# Mutating a nanobody against a bacterial rhodanese domain

The target is a rhodanese domain-containing protein from candidate phyla bacteria.

Target sequence: MKPKDLKSKITNKEEFILLDVREREEFEPENTIPGAQNMPMGKVFLEAAKGNLPKDKKIITICKKGGRCEIVARELEKKGYDIEHLEGGIDAWKEEAS

The site centers on the target's strand residues I17, L18 and L19. Around them lie loops that include K13–F16, P34–P40 and N52–K57, and the helical residues I10, K43 and E47.

Starting nanobody, numbered sequentially: QVQLVESGGGLVQAGGSLRLSCAASRRTSSINYMAWFRQAPGKEREFVAKIFWFFGQTTYGDSVKGRFTISRDKGKNTVYLQMDSLKPEDTAVYYCAASRAGVVSDSEDDFDYWGQGTQVTVSS

This is the structural model for those sequences.
């Protein structure tokens, strides 16, 4: 999805899970989208394999530029998750907000 | 509809501890956040703590940080508030709250489901 689509979902208080898939060392509250939960890409795959991610909620993945979060979204979509990534990542989000 | 029932309130001496529980009446798969708020007599409702249901990430109000711990047990559909080092200023009705939204702040307006509250009284 594009940054404006995510902004609309947040404004409308829609139901979803927002995952920042960057490594823990890259994550700060100030450098992500408000409400994002940090779960590194490898841990996302591990938790999915354990059955710990919901399949009945939309999941939106974010990272800095959109690369890692796209990989996560594509792989979990193959496994039946309702999941998509933020196009252009956090960088694109910040440009849309400005 | 999610129904929330708080328990564990009561009277405790300053410096003591108390543990609150909030049981949800339905499966919480639709709930993203659970939280505690409190309201002292004559004051507005104040954010205490929130937890992201699925992965347990927590946020605390400044006045309780370091003394209170929010946690959850997914198998029991229950959230807890462990309150340590209690002060008379902690005396309030404590409310459990929940939201389905993907993003919430610490504002009560972001929470759609509320319990009836449980009284906590801390005597000096």
């Amino acid at each position: 999805m594009k940054p404006k689509d995510l902004k609309s979902k947040i404004t409308n208080k829609e139901e979803f899970i927002l995952l920042d898939v960057r490594e823990r060392e890259e994550f700060e509250p100030e450098n992500t989208i408000p409400g994002a939960q940090n779960m590194p890409m490898g841990k996302v795959f591990l938790e999915a394999a354990k059955g710990n991610l919901p399949k009945d909620k939309k999941i939106i993945t974010i990272c800095k530029k959109g690369g890692r979060c796209e990989i996560v979204a594509r792989e979990l979509e193959k496994k039946g998750y309702d999941i998509e990534h933020l196009e252009g990542g956090i960088d694109a989000w910040k440009e849309e907000a400005s | 509809q999610v129904q929330l029932v708080e328990s564990g309130g009561g009277l405790v001496q300053a410096g003591g501890s108390l543990r609150l529980s909030c049981a949800a009446s339905r499966r919480t798969s639709s709930i993203n956040y659970m939280a505690w708020f409190r309201q002292a007599p004559g004051k507005e409702r104040e954010f205490v703590a929130k937890i992201f249901w699925f992965f347990g990430q927590t946020t605390y109000g400044d006045s309780v940080k370091g003394r209170f711990t929010i946690s959850r047990d997914k198998g029991k559909n229950t959230v807890y508030l462990q309150m340590d080092s209690l002060k008379p200023e902690d005396t309030a009705v404590y409310y459990c709250a929940a939201s389905r939204a993907g993003v919430v702040s610490d504002s009560e307006d972001d929470f759609d489901y509320w319990g009836q509250g449980t009284q906590v009284t801390v005597s000096s």

All structures and outcomes here come from prediction, and none has been measured. Each variant is built on and compared with the reference, the best design so far. Residues belong to the nanobody unless assigned to the target.

## 1. S30F and D110N

The backbone of S30 in CDR1 hydrogen-bonds to target K57, and D110 in CDR3 forms a salt bridge with target K13. The pair is computed to be unfavorable. No reliable pose emerges, and either the added bulk or the lost charge could be responsible.

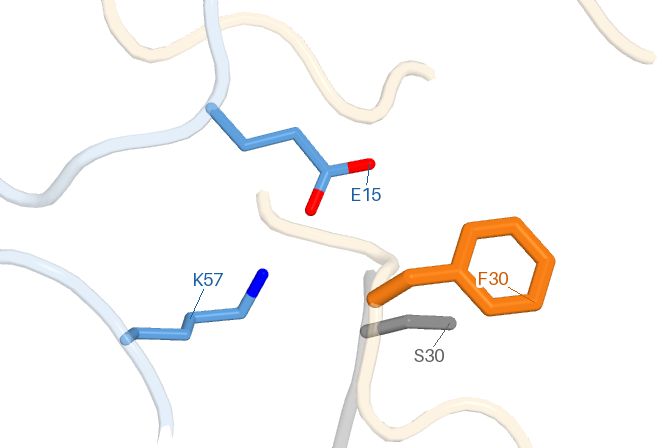
S30F near target E15 and K57, with the old side chain gray, the new one orange and target residues blue. Dashes in these pictures mark polar contacts in a single prediction; the text follows the consensus of the predictions, so the two can differ.

## 2. N32D and Y33H

In CDR1, N32 hydrogen-bonds to the target's F16 backbone and K57, and Y33 to target Q37. This variant is computed to be strongly unfavorable and has no dependable pose. Aspartate lacks asparagine's donor group and histidine is shorter than tyrosine, so both could disrupt hydrogen bonds.

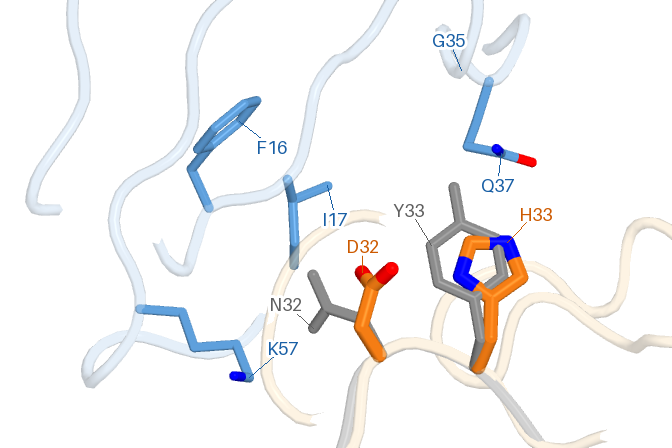
N32D and Y33H laid onto the earlier pose, with target F16, I17, G35, Q37 and K57.

## 3. F54I

F54 in CDR2 rests against target I17, P54 and K57. The computed effect is neutral, and the reference stays. Isoleucine keeps the same partners, though S30 loses its bond to target K57. An aromatic ring appears dispensable here.

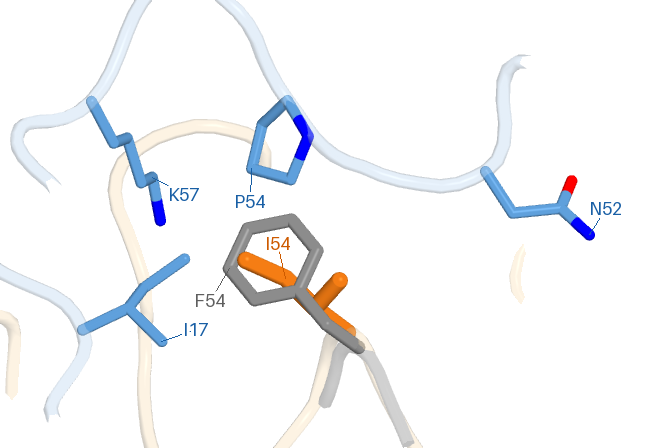
F54I with target I17, N52, P54 and K57.

## 4. G102N

G102 in CDR3 makes a backbone-to-backbone hydrogen bond with target E14. Asparagine is computed to be highly unfavorable, leaving the binding mode uncertain. This close approach may leave no room for a side chain, or may require glycine's backbone flexibility.

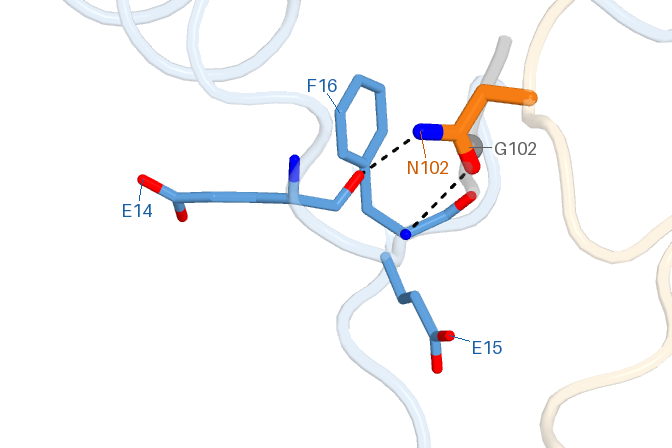
G102N beside target E14, E15 and F16.

## 5. R100S and S105G

In CDR3, R100 lies against target E15 and forms a salt bridge with it, while S105 has no consistent partner. The computed result is essentially unchanged, so neither mutation is kept. S100 still touches target E15, G105 makes no lasting contact, and N32 loses its bond to target K57. The salt bridge seems expendable.

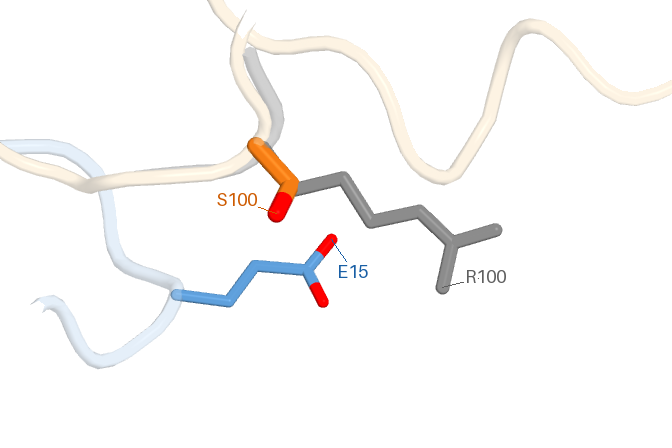
R100S beside target E15.

## 6. Q57N and A101R

Q57 in CDR2 only grazes target Q37 and N38, and A101 in CDR3 contacts target K13. Together the mutations are computed to be strongly favorable, and the variant becomes the reference.

The shorter N57 hydrogen-bonds to the target's N38 backbone, while R101 lies against target K13 despite their like charges. F55 gains contact with target E47 and V103 with target L18, but D109 loses its backbone bond to target K13. The bond from N57 is a plausible source of the gain, although neither mutation is tested alone.

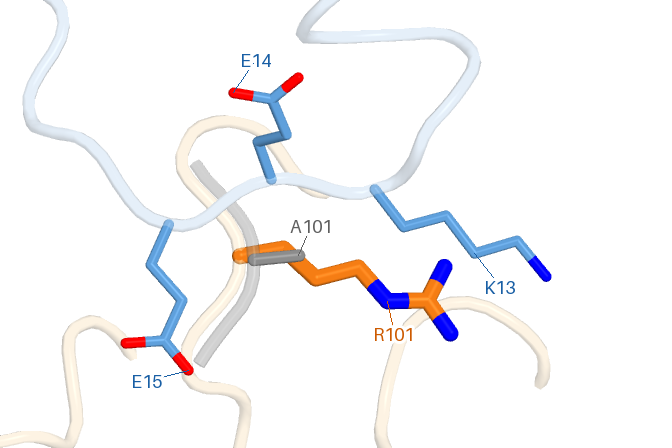
A101R with target K13, E14 and E15.

## 7. F54G and R100H

F54 covers target I17, P54 and K57, and R100 pairs with target E15. The combination is computed to be very unfavorable, and no convincing complex forms. Since serine is tolerated at 100, stripping the hydrophobic side chain from 54 is the likelier cause.

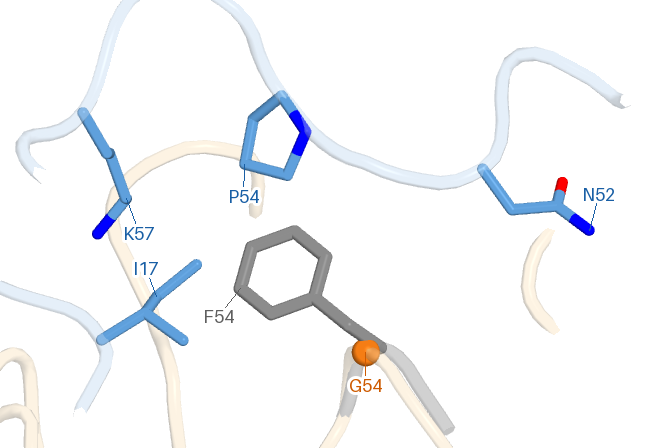
F54G laid onto the earlier pose, with target I17, N52, P54 and K57.

## 8. F54Y and R100L

The same residues change, F54 on target I17, P54 and K57, and R100 on target E15. This pair is computed to be favorable and is carried forward. Y54 retains target I17 and P54, and L100 touches target E15 without a salt bridge. Both keep nonpolar surface at the interface, but the contacts do not explain the gain or assign it to either.

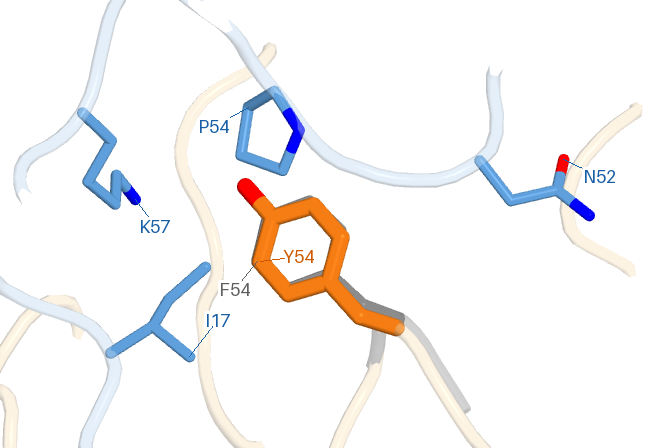
F54Y with target I17, N52, P54 and K57.

## 9. F52M

F52 in CDR2 sits on target I17 and Q37. Methionine is computed to be markedly unfavorable. It contacts target G35 and Q37 but leaves I17.

The neighbors rearrange: N32 trades target K57 for Q37, Y33 loses its bond to target Q37, and F55 leaves target E47. New contacts from the L100 backbone to target K57 and from V103 to target P34 do not compensate. A rigid ring probably holds this region in place better than a flexible chain.

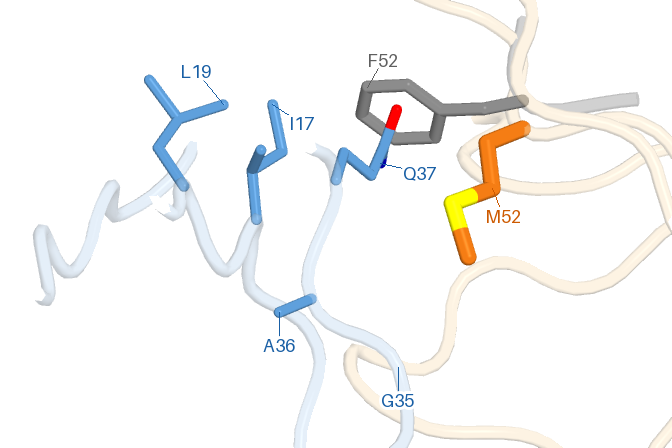
F52M with target I17, L19, G35, A36 and Q37.

## 10. G102E

G102 holds the backbone hydrogen bond to target E14. The computed outcome is strongly unfavorable, and the nanobody docks differently. E102 now forms a salt bridge with target K43, touches target L46, sits near the like-charged target E47, and bonds through its backbone to target K50. The shift suggests that the original pose cannot accommodate a side chain here.

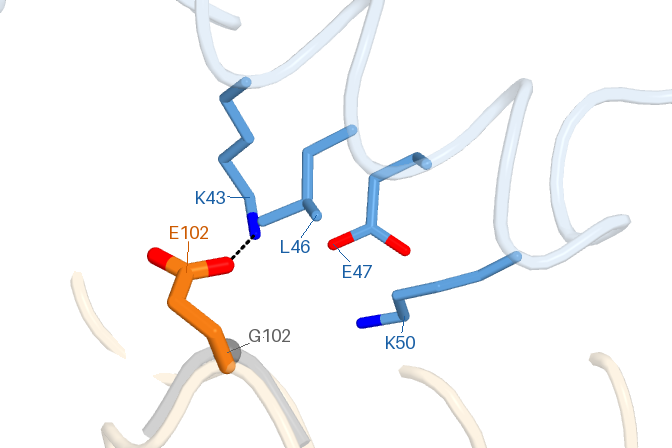
G102E with the old binder laid onto the new pose, near target K43, L46, E47 and K50.

## 11. N32F and V103L

N32 bonds to the target's F16 backbone and K57, while V103 in CDR3 nestles among target I10, F16, L18 and G35. The variant is computed to be highly unfavorable, with no trustworthy pose. Phenylalanine cannot replace the side-chain hydrogen bonds, and leucine may overfill the space around valine.

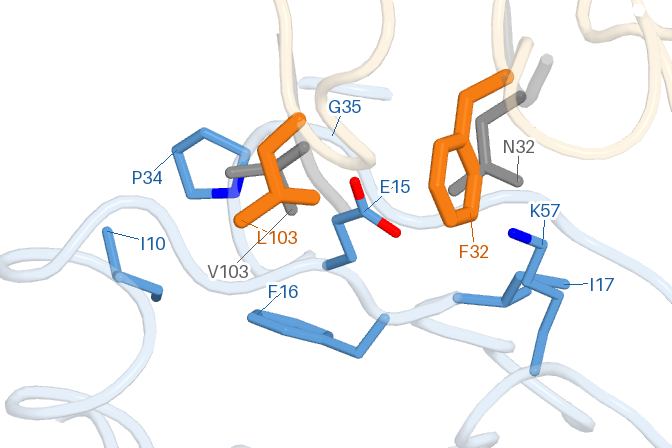
N32F and V103L with target I10, E15, F16, I17, P34, G35 and K57.

## 12. N32V and F52L

N32 links the target's F16 backbone and K57, and F52 lies over target I17 and Q37. These mutations are computed to be very unfavorable, and the placement becomes uncertain. Losing either the amide or the ring could account for this.

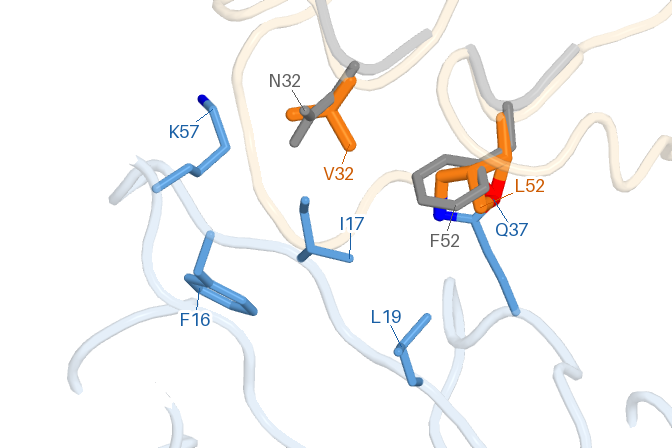
N32V and F52L with target F16, I17, L19, Q37 and K57.

## 13. N57D

N57 rests on target Q37 and hydrogen-bonds to the target's N38 backbone. Aspartate is computed to be strongly unfavorable. It merely brushes target Q37, while F55 loses target E47 and V103 loses target L18. The two side chains are nearly the same shape, which points to a need for the amide's donor group or its lack of charge.

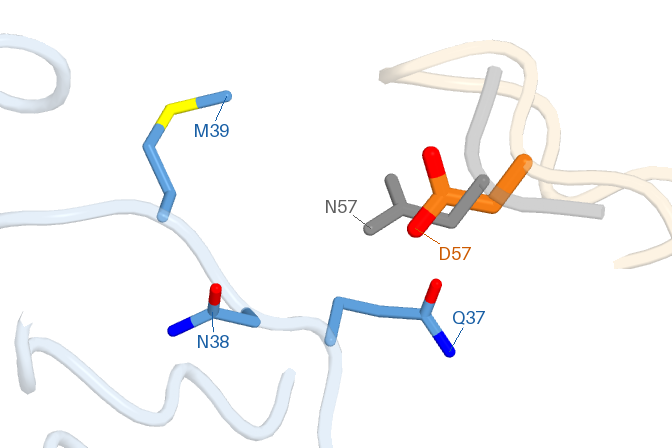
N57D with target Q37, N38 and M39.

## 14. F55Y

F55 in CDR2 contacts target L19, M39, E47 and L53. Tyrosine is computed to be favorable and enters the reference. Y55 lies against target M39, K43 and E47, F52 picks up target L19, and Y33 exchanges its hydrogen bond to target Q37 for packing. A ring with a polar tip may suit this border between hydrophobic and charged surface.

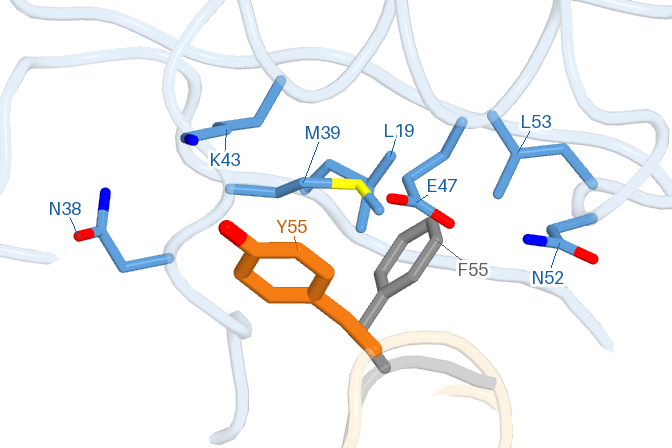
F55Y with target L19, N38, M39, K43, E47, N52 and L53.

## 15. I31T and L100F

I31 in CDR1 has only marginal contact with target K57, and L100 leans on target E15. The pair is computed to be favorable, giving a new reference. T31 and F100 keep the same partners, so the contacts offer no explanation. Broader coverage by the ring or a more polar surface at 31 might contribute.

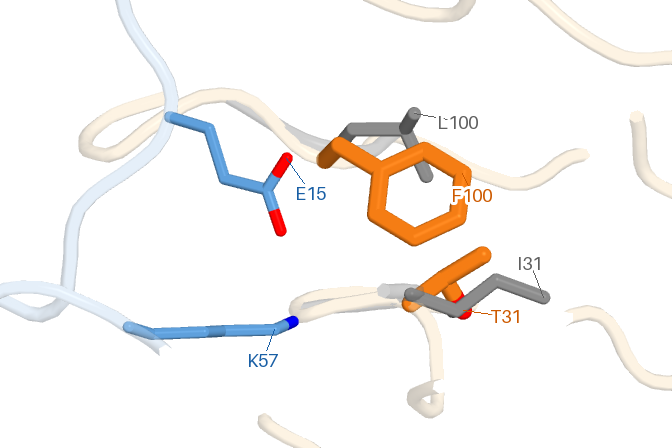
I31T and L100F with target E15 and K57.

## 16. F52T

F52 now spans target I17, L19 and Q37. The mutation is computed to be highly unfavorable. Threonine reaches only target Q37, which Y33 and N57 stop packing against, and V103 moves from target G35 to F16. It is probably too small to cover the hydrophobic strand.

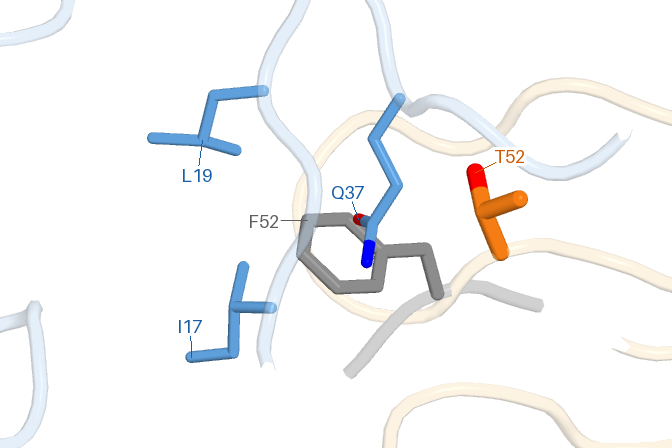
F52T with target I17, L19 and Q37.

## 17. T31W and N57S

T31 skims target K57, while N57 contacts target Q37 and bonds to the target's N38 backbone. Together they are computed to be strongly unfavorable. W31 adds no real contact, S57 and Y33 hydrogen-bond to target Q37, and V103 swaps target G35 for F16. The lost bond to target N38 is the likelier cause, as with N57D, but tryptophan may share the blame.

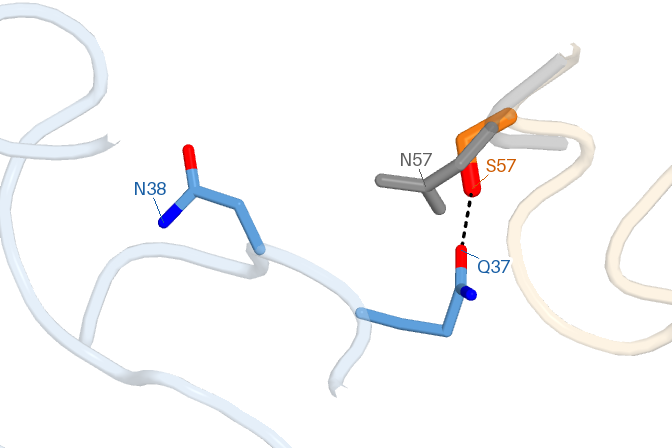
N57S with target Q37 and N38.

## 18. Y55S and G102K

Y55 lies on target M39 and K43, and G102 bonds to the target's E14 backbone. The computed result is very unfavorable, with no settled pose. Earlier replacements suggest that losing the glycine could be enough, though removing the ring may add to the cost.

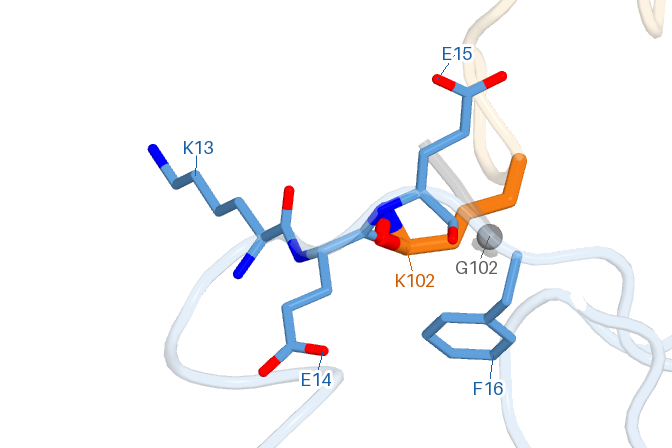
G102K with target K13, E14, E15 and F16.

## 19. F52L and V103Y

F52 covers target I17, L19 and Q37, and V103 touches target I10 and G35. This variant is computed to be highly unfavorable and yields no credible pose. Leucine may cover the strand poorly, and tyrosine may be too large for valine's place.

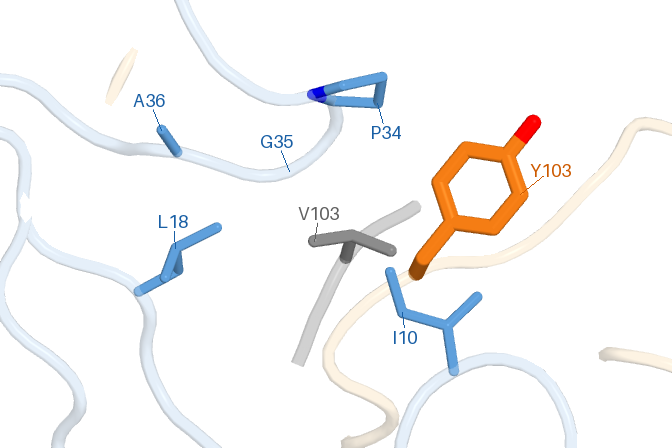
V103Y with target I10, L18, P34, G35 and A36.

## The final design

Variant 15 is the best overall. It carries I31T, F54Y, F55Y, Q57N, R100F and A101R, and is computed to be far more favorable than the start, with a confidently predicted interface.

Final sequence: QVQLVESGGGLVQAGGSLRLSCAASRRTSSTNYMAWFRQAPGKEREFVAKIFWYYGNTTYGDSVKGRFTISRDKGKNTVYLQMDSLKPEDTAVYYCAASFRGVVSDSEDDFDYWGQGTQVTVSS

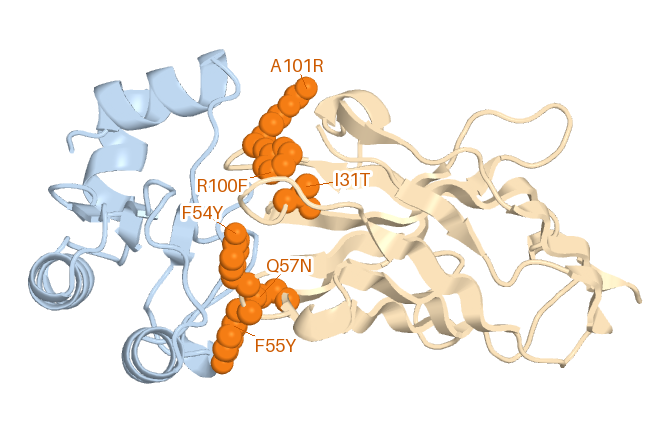
The final complex, with the target pale blue, the nanobody pale orange and side chains that differ from the start as orange spheres.

## What the predictions favor

The predictions favor hydrophobic cover from CDR2. Phenylalanine at 52 spans target I17, L19 and Q37, and both isolated replacements are costly. Position 54 appears to need a substantial side chain over target I17 and P54, and the final tyrosine also hydrogen-bonds to target K57. At 55, tyrosine is preferred to phenylalanine beside target M39 and K43.

Backbone hydrogen bonds appear to position the nanobody: N57 to target N38, G102 to target E14, and N32 to target F16. V103 supplies a compact contact with target I10 and G35. The evidence for N32 and V103 is weaker, since they change only in paired mutations.

Charge pairing seems less important, as the final design places phenylalanine against target E15 and arginine beside target K13. The predictions argue against adding a side chain at 102, removing the ring at 52 or replacing the amide at 57, and more tentatively against glycine at 54, extra bulk at 103 or loss of the amide at 32.